A binder at this site had to cover exposed aromatic and aliphatic side chains while also satisfying the polar groups among them, which give up water when a partner arrives. The target was the endoribonuclease YbeY from Planctomycetaceae, and the starting design was a helical minibinder of 87 residues.

Target sequence: MIDIEITDHQSIASIDPKPIQTLLKHVFETEGFPEAEISIALVDNQQIHKVNRDFLNHDYPTDVISFVLNGSEDSVSHNHDHADPDFPEPLIGEVIVSVETAAGMAAENNWCIASEVLLYCLHGSLHLCGYDDLVASERNRMRERERFYLLPLGLDPQVDPSD

Starting binder: QKKLSNLSLLFRIGAKLKGKNFLVFLIQLIESYDPKKKTFSEEVINEVKKVAKKLGIKFKSDEEINEALREVLEGGYKEELRKRIKQ

Folding the sequences together gives this model.
Amino acid sequence: MIDIEITDHQSIASIDPKPIQTLLKHVFETEGFPEAEISIALVDNQQIHKVNRDFLNHDYPTDVISFVLNGSEDSVSHNHDHADPDFPEPLIGEVIVSVETAAGMAAENNWCIASEVLLYCLHGSLHLCGYDDLVASERNRMRERERFYLLPLGLDPQVDPSD
Amino acid sequence: QKKLSNLSLLFRIGAKLKGKNFLVFLIQLIESYDPKKKTFSEEVINEVKKVAKKLGIKFKSDEEINEALREVLEGGYKEELRKRIKQ
């Protein structure tokens, strides 16, 4: 069972959680996580900046941050696969998304805010699934996977700016 | 191993506070912390106590709570949390 909870901690825009929940349930199923408990928090730039600064040494806001709660500290220690298909542990993870950053980028990219928020939720969820984007090959794979999920919805994500 | 167990308990506590999200809890801790006194607000301490009681987690005192939360922002738990955070 995949449980996607969305909570709202901002007043920038009204965001319908249902399209996000529908997409992300499909994403986690497709990526091999048939059991997941995911919390998405919609925040503003001031809120997400605090985490980015204090834990990632980035003294600026960002679009999305994700956090893996399970499966114990050992499973995130880089020497384990994310899931054992014979004995699956549920994926327990969290994503915070800046609706304020989404509003700014939507205006620049001729997208609506809801589509930009959806992209950020997808990006954070792919991190929870084990995708990364620290080097160019990983970024390309992440971008290709984002397009895979968004193109059927009529959305073609533009990756801008360059990292 | 007791440190890692305590961090797991803090995850459970944070996930039950207001945002139902540990990262939102981290934001509250950052906002509440007084680095000169090395303490968190009475409001945060009391919220942690309420949730801990519901979860059957026992702290000996308010100062034990302050010490555990301080480890999140300035101590050994901070580096462990960094490993779990992605952009």

All structures and binding changes here came from a model's prediction of each variant's interface, not from measurement. Each variant was made from the template, meaning the best binder so far, and compared with it.

## Ile85→Trp

Ile85, in the binder's C-terminal tail, lay against target Phe55, Leu56 and Phe67. With tryptophan there, the modelled interface deteriorated sharply. The indole kept those partners and also reached target Val51 and Ile65, so touching more surface was not enough. The rigid ring probably fitted this hydrophobic patch awkwardly.

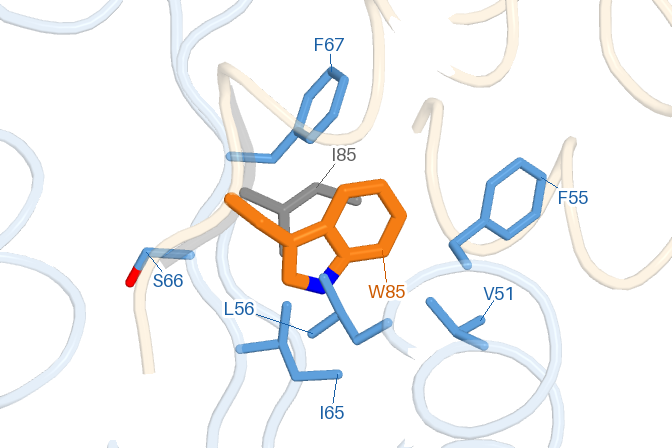
Ile85→Trp beside target Phe55, Leu56 and Phe67, with the old side chain gray, the new one orange and target residues blue. Dashes in these pictures mark polar contacts in a single prediction; a bond that most other predictions lack is treated as absent in the text.

## Gly19→Glu

Gly19, in the loop after the binder's first helix, made a backbone hydrogen bond to target Thr7. Glutamate left the prediction essentially unchanged and was not kept. It lay against target His9 and hydrogen-bonded to it, perhaps replacing the Thr7 bond with one of similar worth.

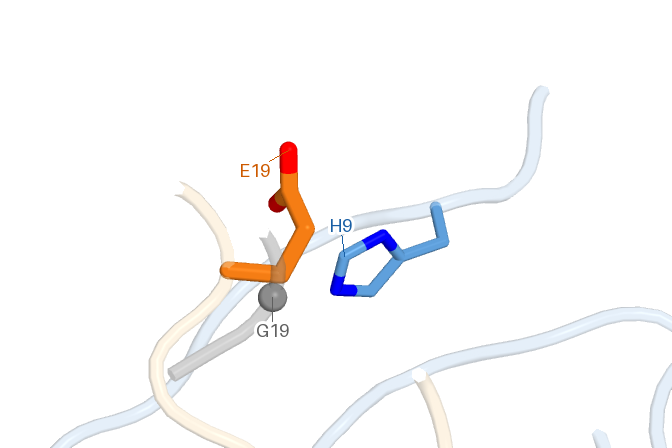
Gly19→Glu beside target His9.

## Ile85→Ser

A small polar residue replaced the isoleucine that met target Phe55, Leu56 and Phe67. This variant underperformed in silico. Serine lost Phe55, the binder shifted, and its Lys20 and Asn21 gave up hydrogen bonds to target Ser39. A hydroxyl presumably covered the nonpolar patch less well than an aliphatic chain.

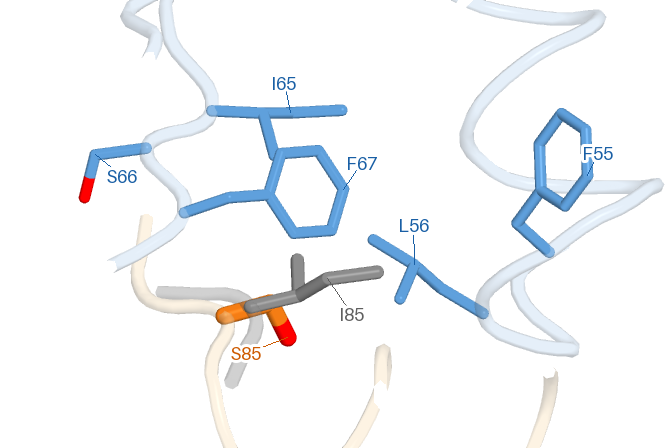
Ile85→Ser with target Phe55, Leu56 and Phe67.

## Leu23→Ile

Leu23, in the binder's second helix, rested on target Ile65, Phe67 and Ile96, with its backbone bonded to target Glu94. Its isomer was predicted to destabilize the complex severely. In a shifted pose, isoleucine lost Ile65 and the Glu94 bond and picked up target Val51 and Phe55. Branching next to the backbone may have kept the helix from seating as before.

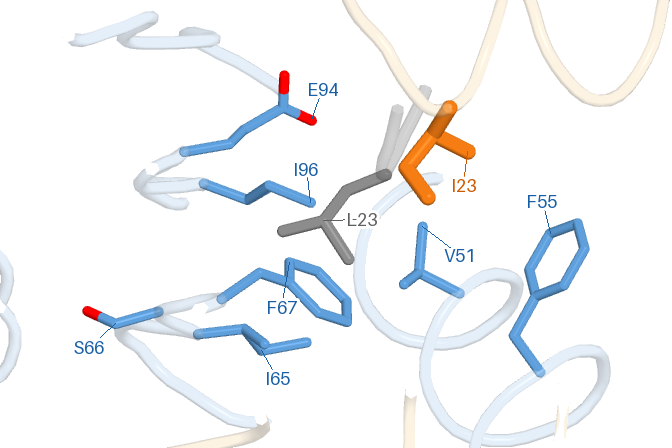
Leu23→Ile among target Ile65, Phe67, Glu94 and Ile96.

## Leu23→Arg

The same leucine, nestled against target Ile65, Phe67 and Ile96, became arginine. The variant underperformed badly in silico. The binder could not be placed reliably, leaving no contacts to interpret, but burying a charge among those side chains was a likely cost.

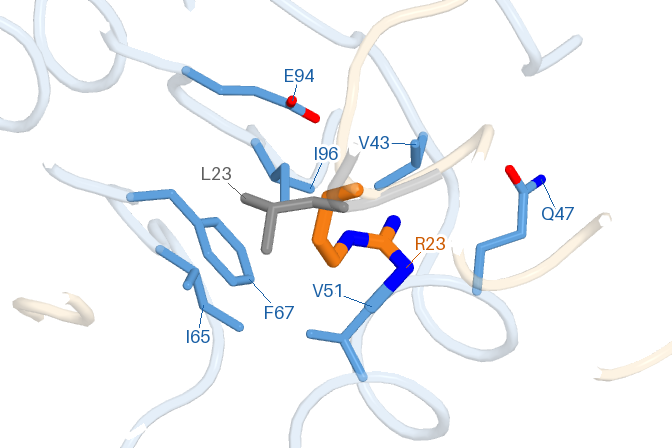
Leu23→Arg with target Ile65, Phe67, Glu94 and Ile96.

## Phe22→Tyr

Binder Phe22 set its ring against target Phe67 and bonded through its backbone to target Glu94. Adding a hydroxyl made the modelled interface deteriorate markedly. Tyrosine kept both interactions and reached target Leu69, but binder Lys20 lost its bond to target Ser39, and binder Ile85 left target Phe55. Accommodating the hydroxyl may have disturbed the fit elsewhere.

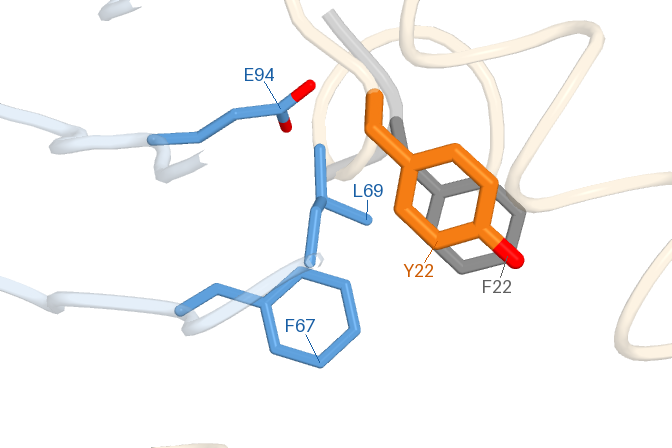
Phe22→Tyr beside target Phe67, Leu69 and Glu94.

## Lys20→Gly/Ile85→Leu

Binder Lys20 leaned on target Glu5 and made a backbone bond to target Ser39, while Ile85 covered target Phe55, Leu56 and Phe67. Together the edits outperformed the template in silico, and both were carried forward. Glycine kept the Ser39 bond, leucine kept the hydrophobic partners, and binder Arg84 gained a bond to the backbone of target Gly71. A more pliable loop or a better-shaped tail residue could have been responsible, but neither edit was tested alone.

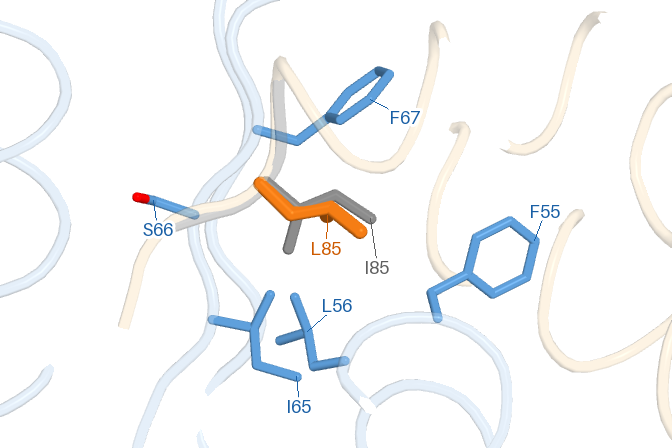
Ile85→Leu against target Phe55, Leu56 and Phe67.

## Phe22→Ser

This edit removed the binder ring that lay on target Phe67, at a position whose backbone bonded to target Glu94. It was predicted to destabilize the complex. Serine kept the backbone bond and added its own to Glu94, but lost Phe67. The new polar interaction apparently could not repay the aromatic packing.

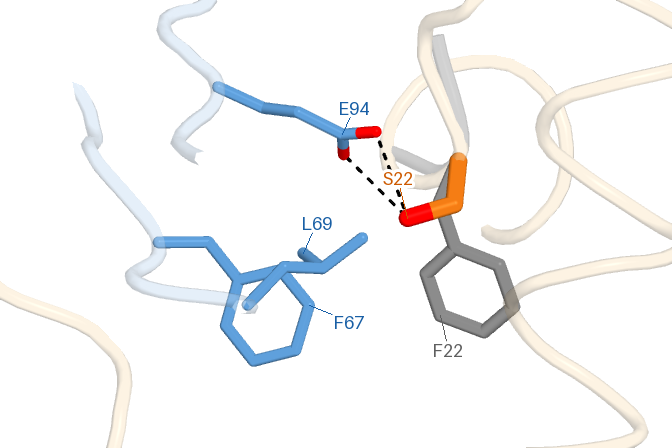
Phe22→Ser near target Phe67, Leu69 and Glu94.

## Gly19→Lys/Val24→Gln

In the template, Gly19 only grazed target Glu5, Thr7 and Ser39, and Val24 touched target His9. The modelled interface deteriorated greatly. Lysine's backbone bonded to Thr7 and glutamine stayed on His9, but the binder moved, and its Asn21 lost its hold on target Ser39 and Glu94. That loss plausibly explained the result, though either edit could have caused it.

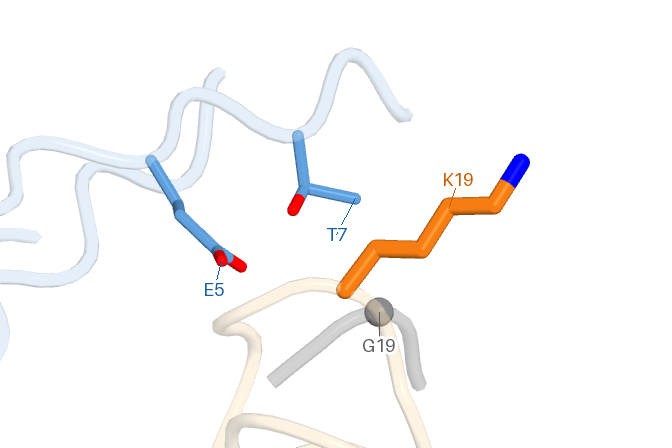
Gly19→Lys beside target Glu5 and Thr7.

## Asn21→Met

Binder Asn21 hydrogen-bonded to both the backbone and side chain of target Ser39 and lay against target Glu94. Methionine underperformed by a wide margin in silico. It spread across target Ser39, Ile40, Ala41 and Glu94 without making those bonds, suggesting that this stretch of strand needed a polar partner more than nonpolar cover.

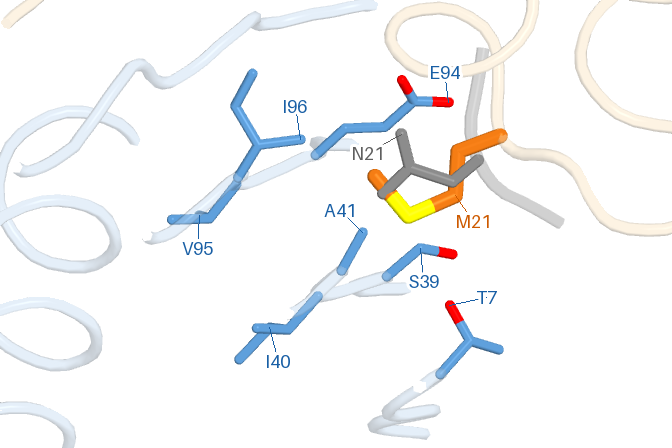
Asn21→Met with target Ser39, Ile40, Ala41 and Glu94.

## Leu73→Lys/Lys78→Glu

Leu73 and Lys78, from the binder's fourth and fifth helices, both touched target Phe55, and the lysine also bonded to the backbone of target Asp54. These edits were predicted to destabilize the complex strongly. No dependable binding arrangement emerged. A charge beside the Phe55 ring could have been costly, as could an acid near Asp54, and their effects could not be separated.

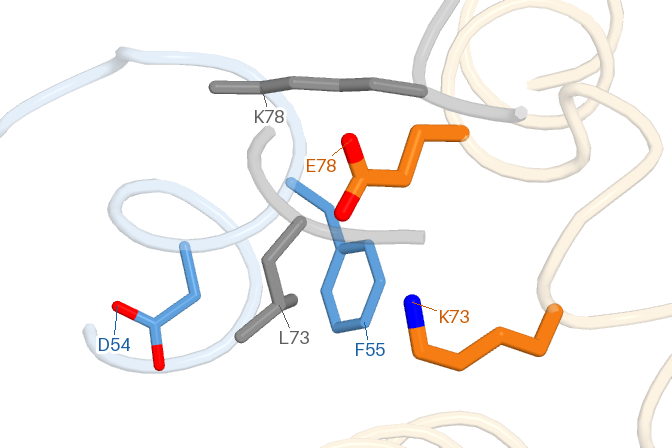
Leu73→Lys/Lys78→Glu near target Asp54 and Phe55.

## Leu81→Ile

Leu81, in the binder's fifth helix, contacted both target Phe55 and Phe67. With isoleucine the modelled interface improved, and this variant became the template. The partners were unchanged, so the contacts did not explain the gain. The altered branching may simply have matched the rings more closely.

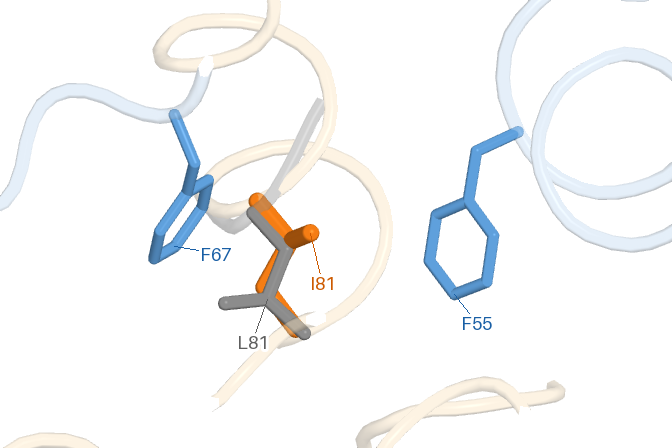
Leu81→Ile against target Phe55 and Phe67.

## Phe22→Tyr/Lys78→Tyr

Binder Phe22 lay on target Phe67, while binder Lys78 touched target Phe55 and bonded to the target's Asp54 backbone. The double tyrosine variant underperformed heavily in silico. Both positions kept their interactions, although binder Phe11 lost target Leu69 and binder Arg84 lost a bond to target Asn70. Tyr22 had been very costly alone and may have sufficed here, leaving the effect of Tyr78 unknown.

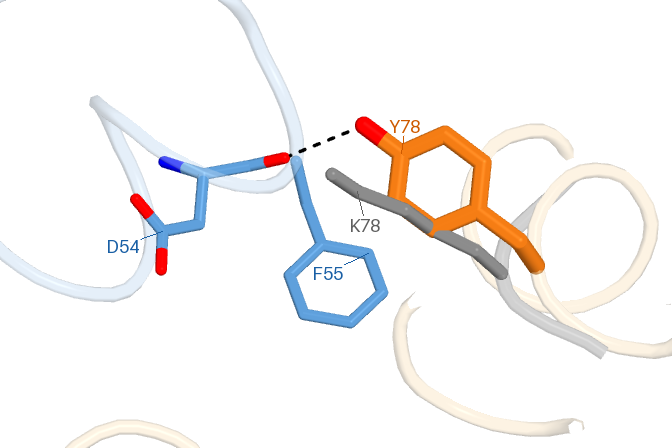
Lys78→Tyr beside target Asp54 and Phe55.

## Arg82→Gln/Leu85→Ile

Binder Arg82 rested on target Phe55, and Leu85 by now reached target Phe55, Leu56, Ile65 and Phe67. A large deterioration of the modelled interface followed. Glutamine stayed on Phe55 and bonded to its backbone, whereas isoleucine retained only Leu56 and Phe67. The thinner packing was consistent with a preference for leucine at position 85, but losing the arginine could also have mattered.

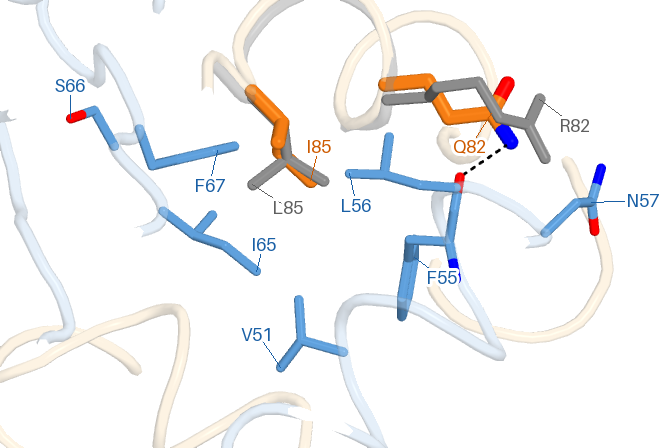
Arg82→Gln/Leu85→Ile with target Phe55, Leu56, Ile65 and Phe67.

## Ser32→Ala

Ser32, in the binder's second helix, had no lasting contact with the target. The variant performed on a par with the template in silico and was set aside. Alanine found no partner either, which probably explained the indifference.

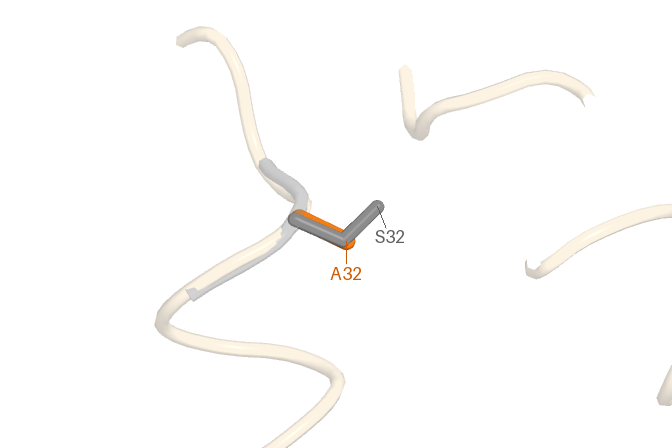
Ser32→Ala, with no target residue near enough to be drawn.

## Gly19→Asn/Val72→Ala

Binder Gly19 just brushed target Thr7, and binder Val72 sat at the fringe of target Phe55. The pair was predicted to destabilize the complex substantially. Asparagine made only glancing contact with target Glu5 and Thr7, alanine fell short of the target, and binder Asn21 lost its bond to the backbone of target Ser39. An altered loop or weaker support around Phe55 was possible, but such small contact changes hardly accounted for the size of the effect.

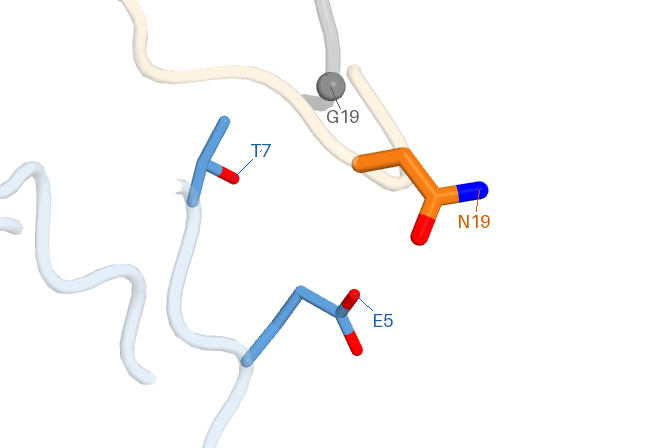
Gly19→Asn near target Glu5 and Thr7.

## Glu31→Ser

Glu31, in the binder's second helix, formed a salt bridge with target Lys50. The modelled interface held about steady with serine, and the template kept its glutamate. Serine hydrogen-bonded to the same lysine, while binder Ile30 gained contact with target Phe55. The salt bridge was probably worth little more than these replacements, as is common where water competes for the charges.

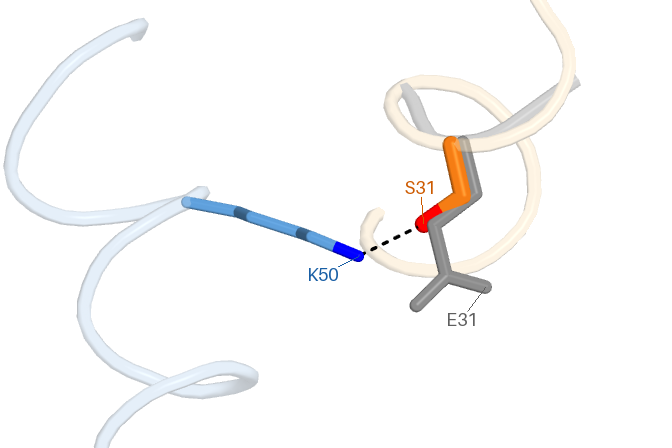
Glu31→Ser beside target Lys50.

## Ala15→Arg

Ala15, in the binder's first helix, made no persistent contact with the target. Arginine was predicted to stabilize the complex and was retained. Its longer side chain lay against target Leu69, with no salt bridge evident, so the gain likely came from extending the packed surface.

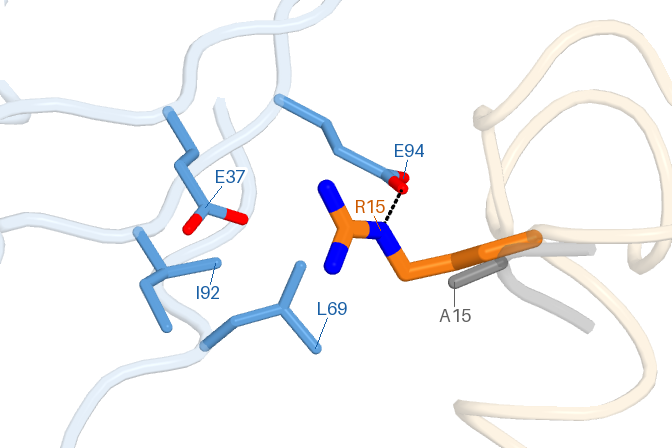
Ala15→Arg with target Glu37, Leu69, Ile92 and Glu94.

## The resulting design

The best design carried Ala15→Arg/Lys20→Gly/Leu81→Ile/Ile85→Leu. It far outperformed the starting binder in silico, and its interface was predicted with confidence.

Final binder: QKKLSNLSLLFRIGRKLKGGNFLVFLIQLIESYDPKKKTFSEEVINEVKKVAKKLGIKFKSDEEINEALREVLEGGYKEEIRKRLKQ

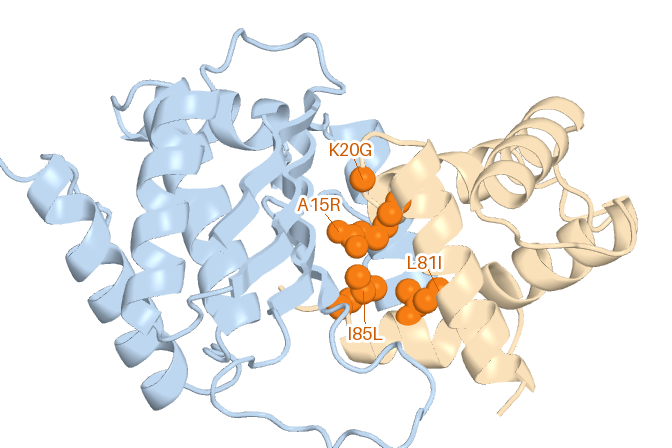
The whole final complex, with the target pale blue, the binder pale orange and the side chains that differ from the start as orange spheres.

## What the target wanted from a binder

The predictions favored closely fitted hydrophobic cover for target Phe55 and Phe67. Binder Phe11, Phe22 and Leu23 met Phe67, binder Leu26, Leu73, Lys78 and Arg82 met Phe55, and binder Ile81 and Leu85 spanned both. Shape counted as well as hydrophobicity: leucine was preferred to isoleucine at binder position 23, and the reverse held at 81. Position 22 did best with phenylalanine. Position 85 suited a medium aliphatic side chain, probably leucine, although that comparison always involved a second edit.

Around this core, the favored designs kept a set of hydrogen bonds. Binder Gly20 and the Asn21 amide held target Ser39, and the backbone of binder residues 22 and 23 engaged target Glu94. Binder Arg84 and Lys86 paired with the target backbone at Val68 and Ser66, respectively, though neither was edited. Toward the edges there was more latitude: binder positions 31 and 32 accepted small residues, and position 15 benefited from an arginine that reached target Leu69.

The predictions argued against tryptophan or serine at binder position 85, tyrosine or serine at 22, isoleucine or arginine at 23, and trading the Asn21 amide for a nonpolar chain. They also disfavored putting lysine at 73 together with glutamate at 78. Position 19 tolerated glutamate, but its other substitutions came in strongly disfavored pairs, so it called for caution. Extra contacts were a poor guide by themselves, and the predicted gains came from variants that preserved both the hydrophobic core and the bonds to target Ser39 and Glu94.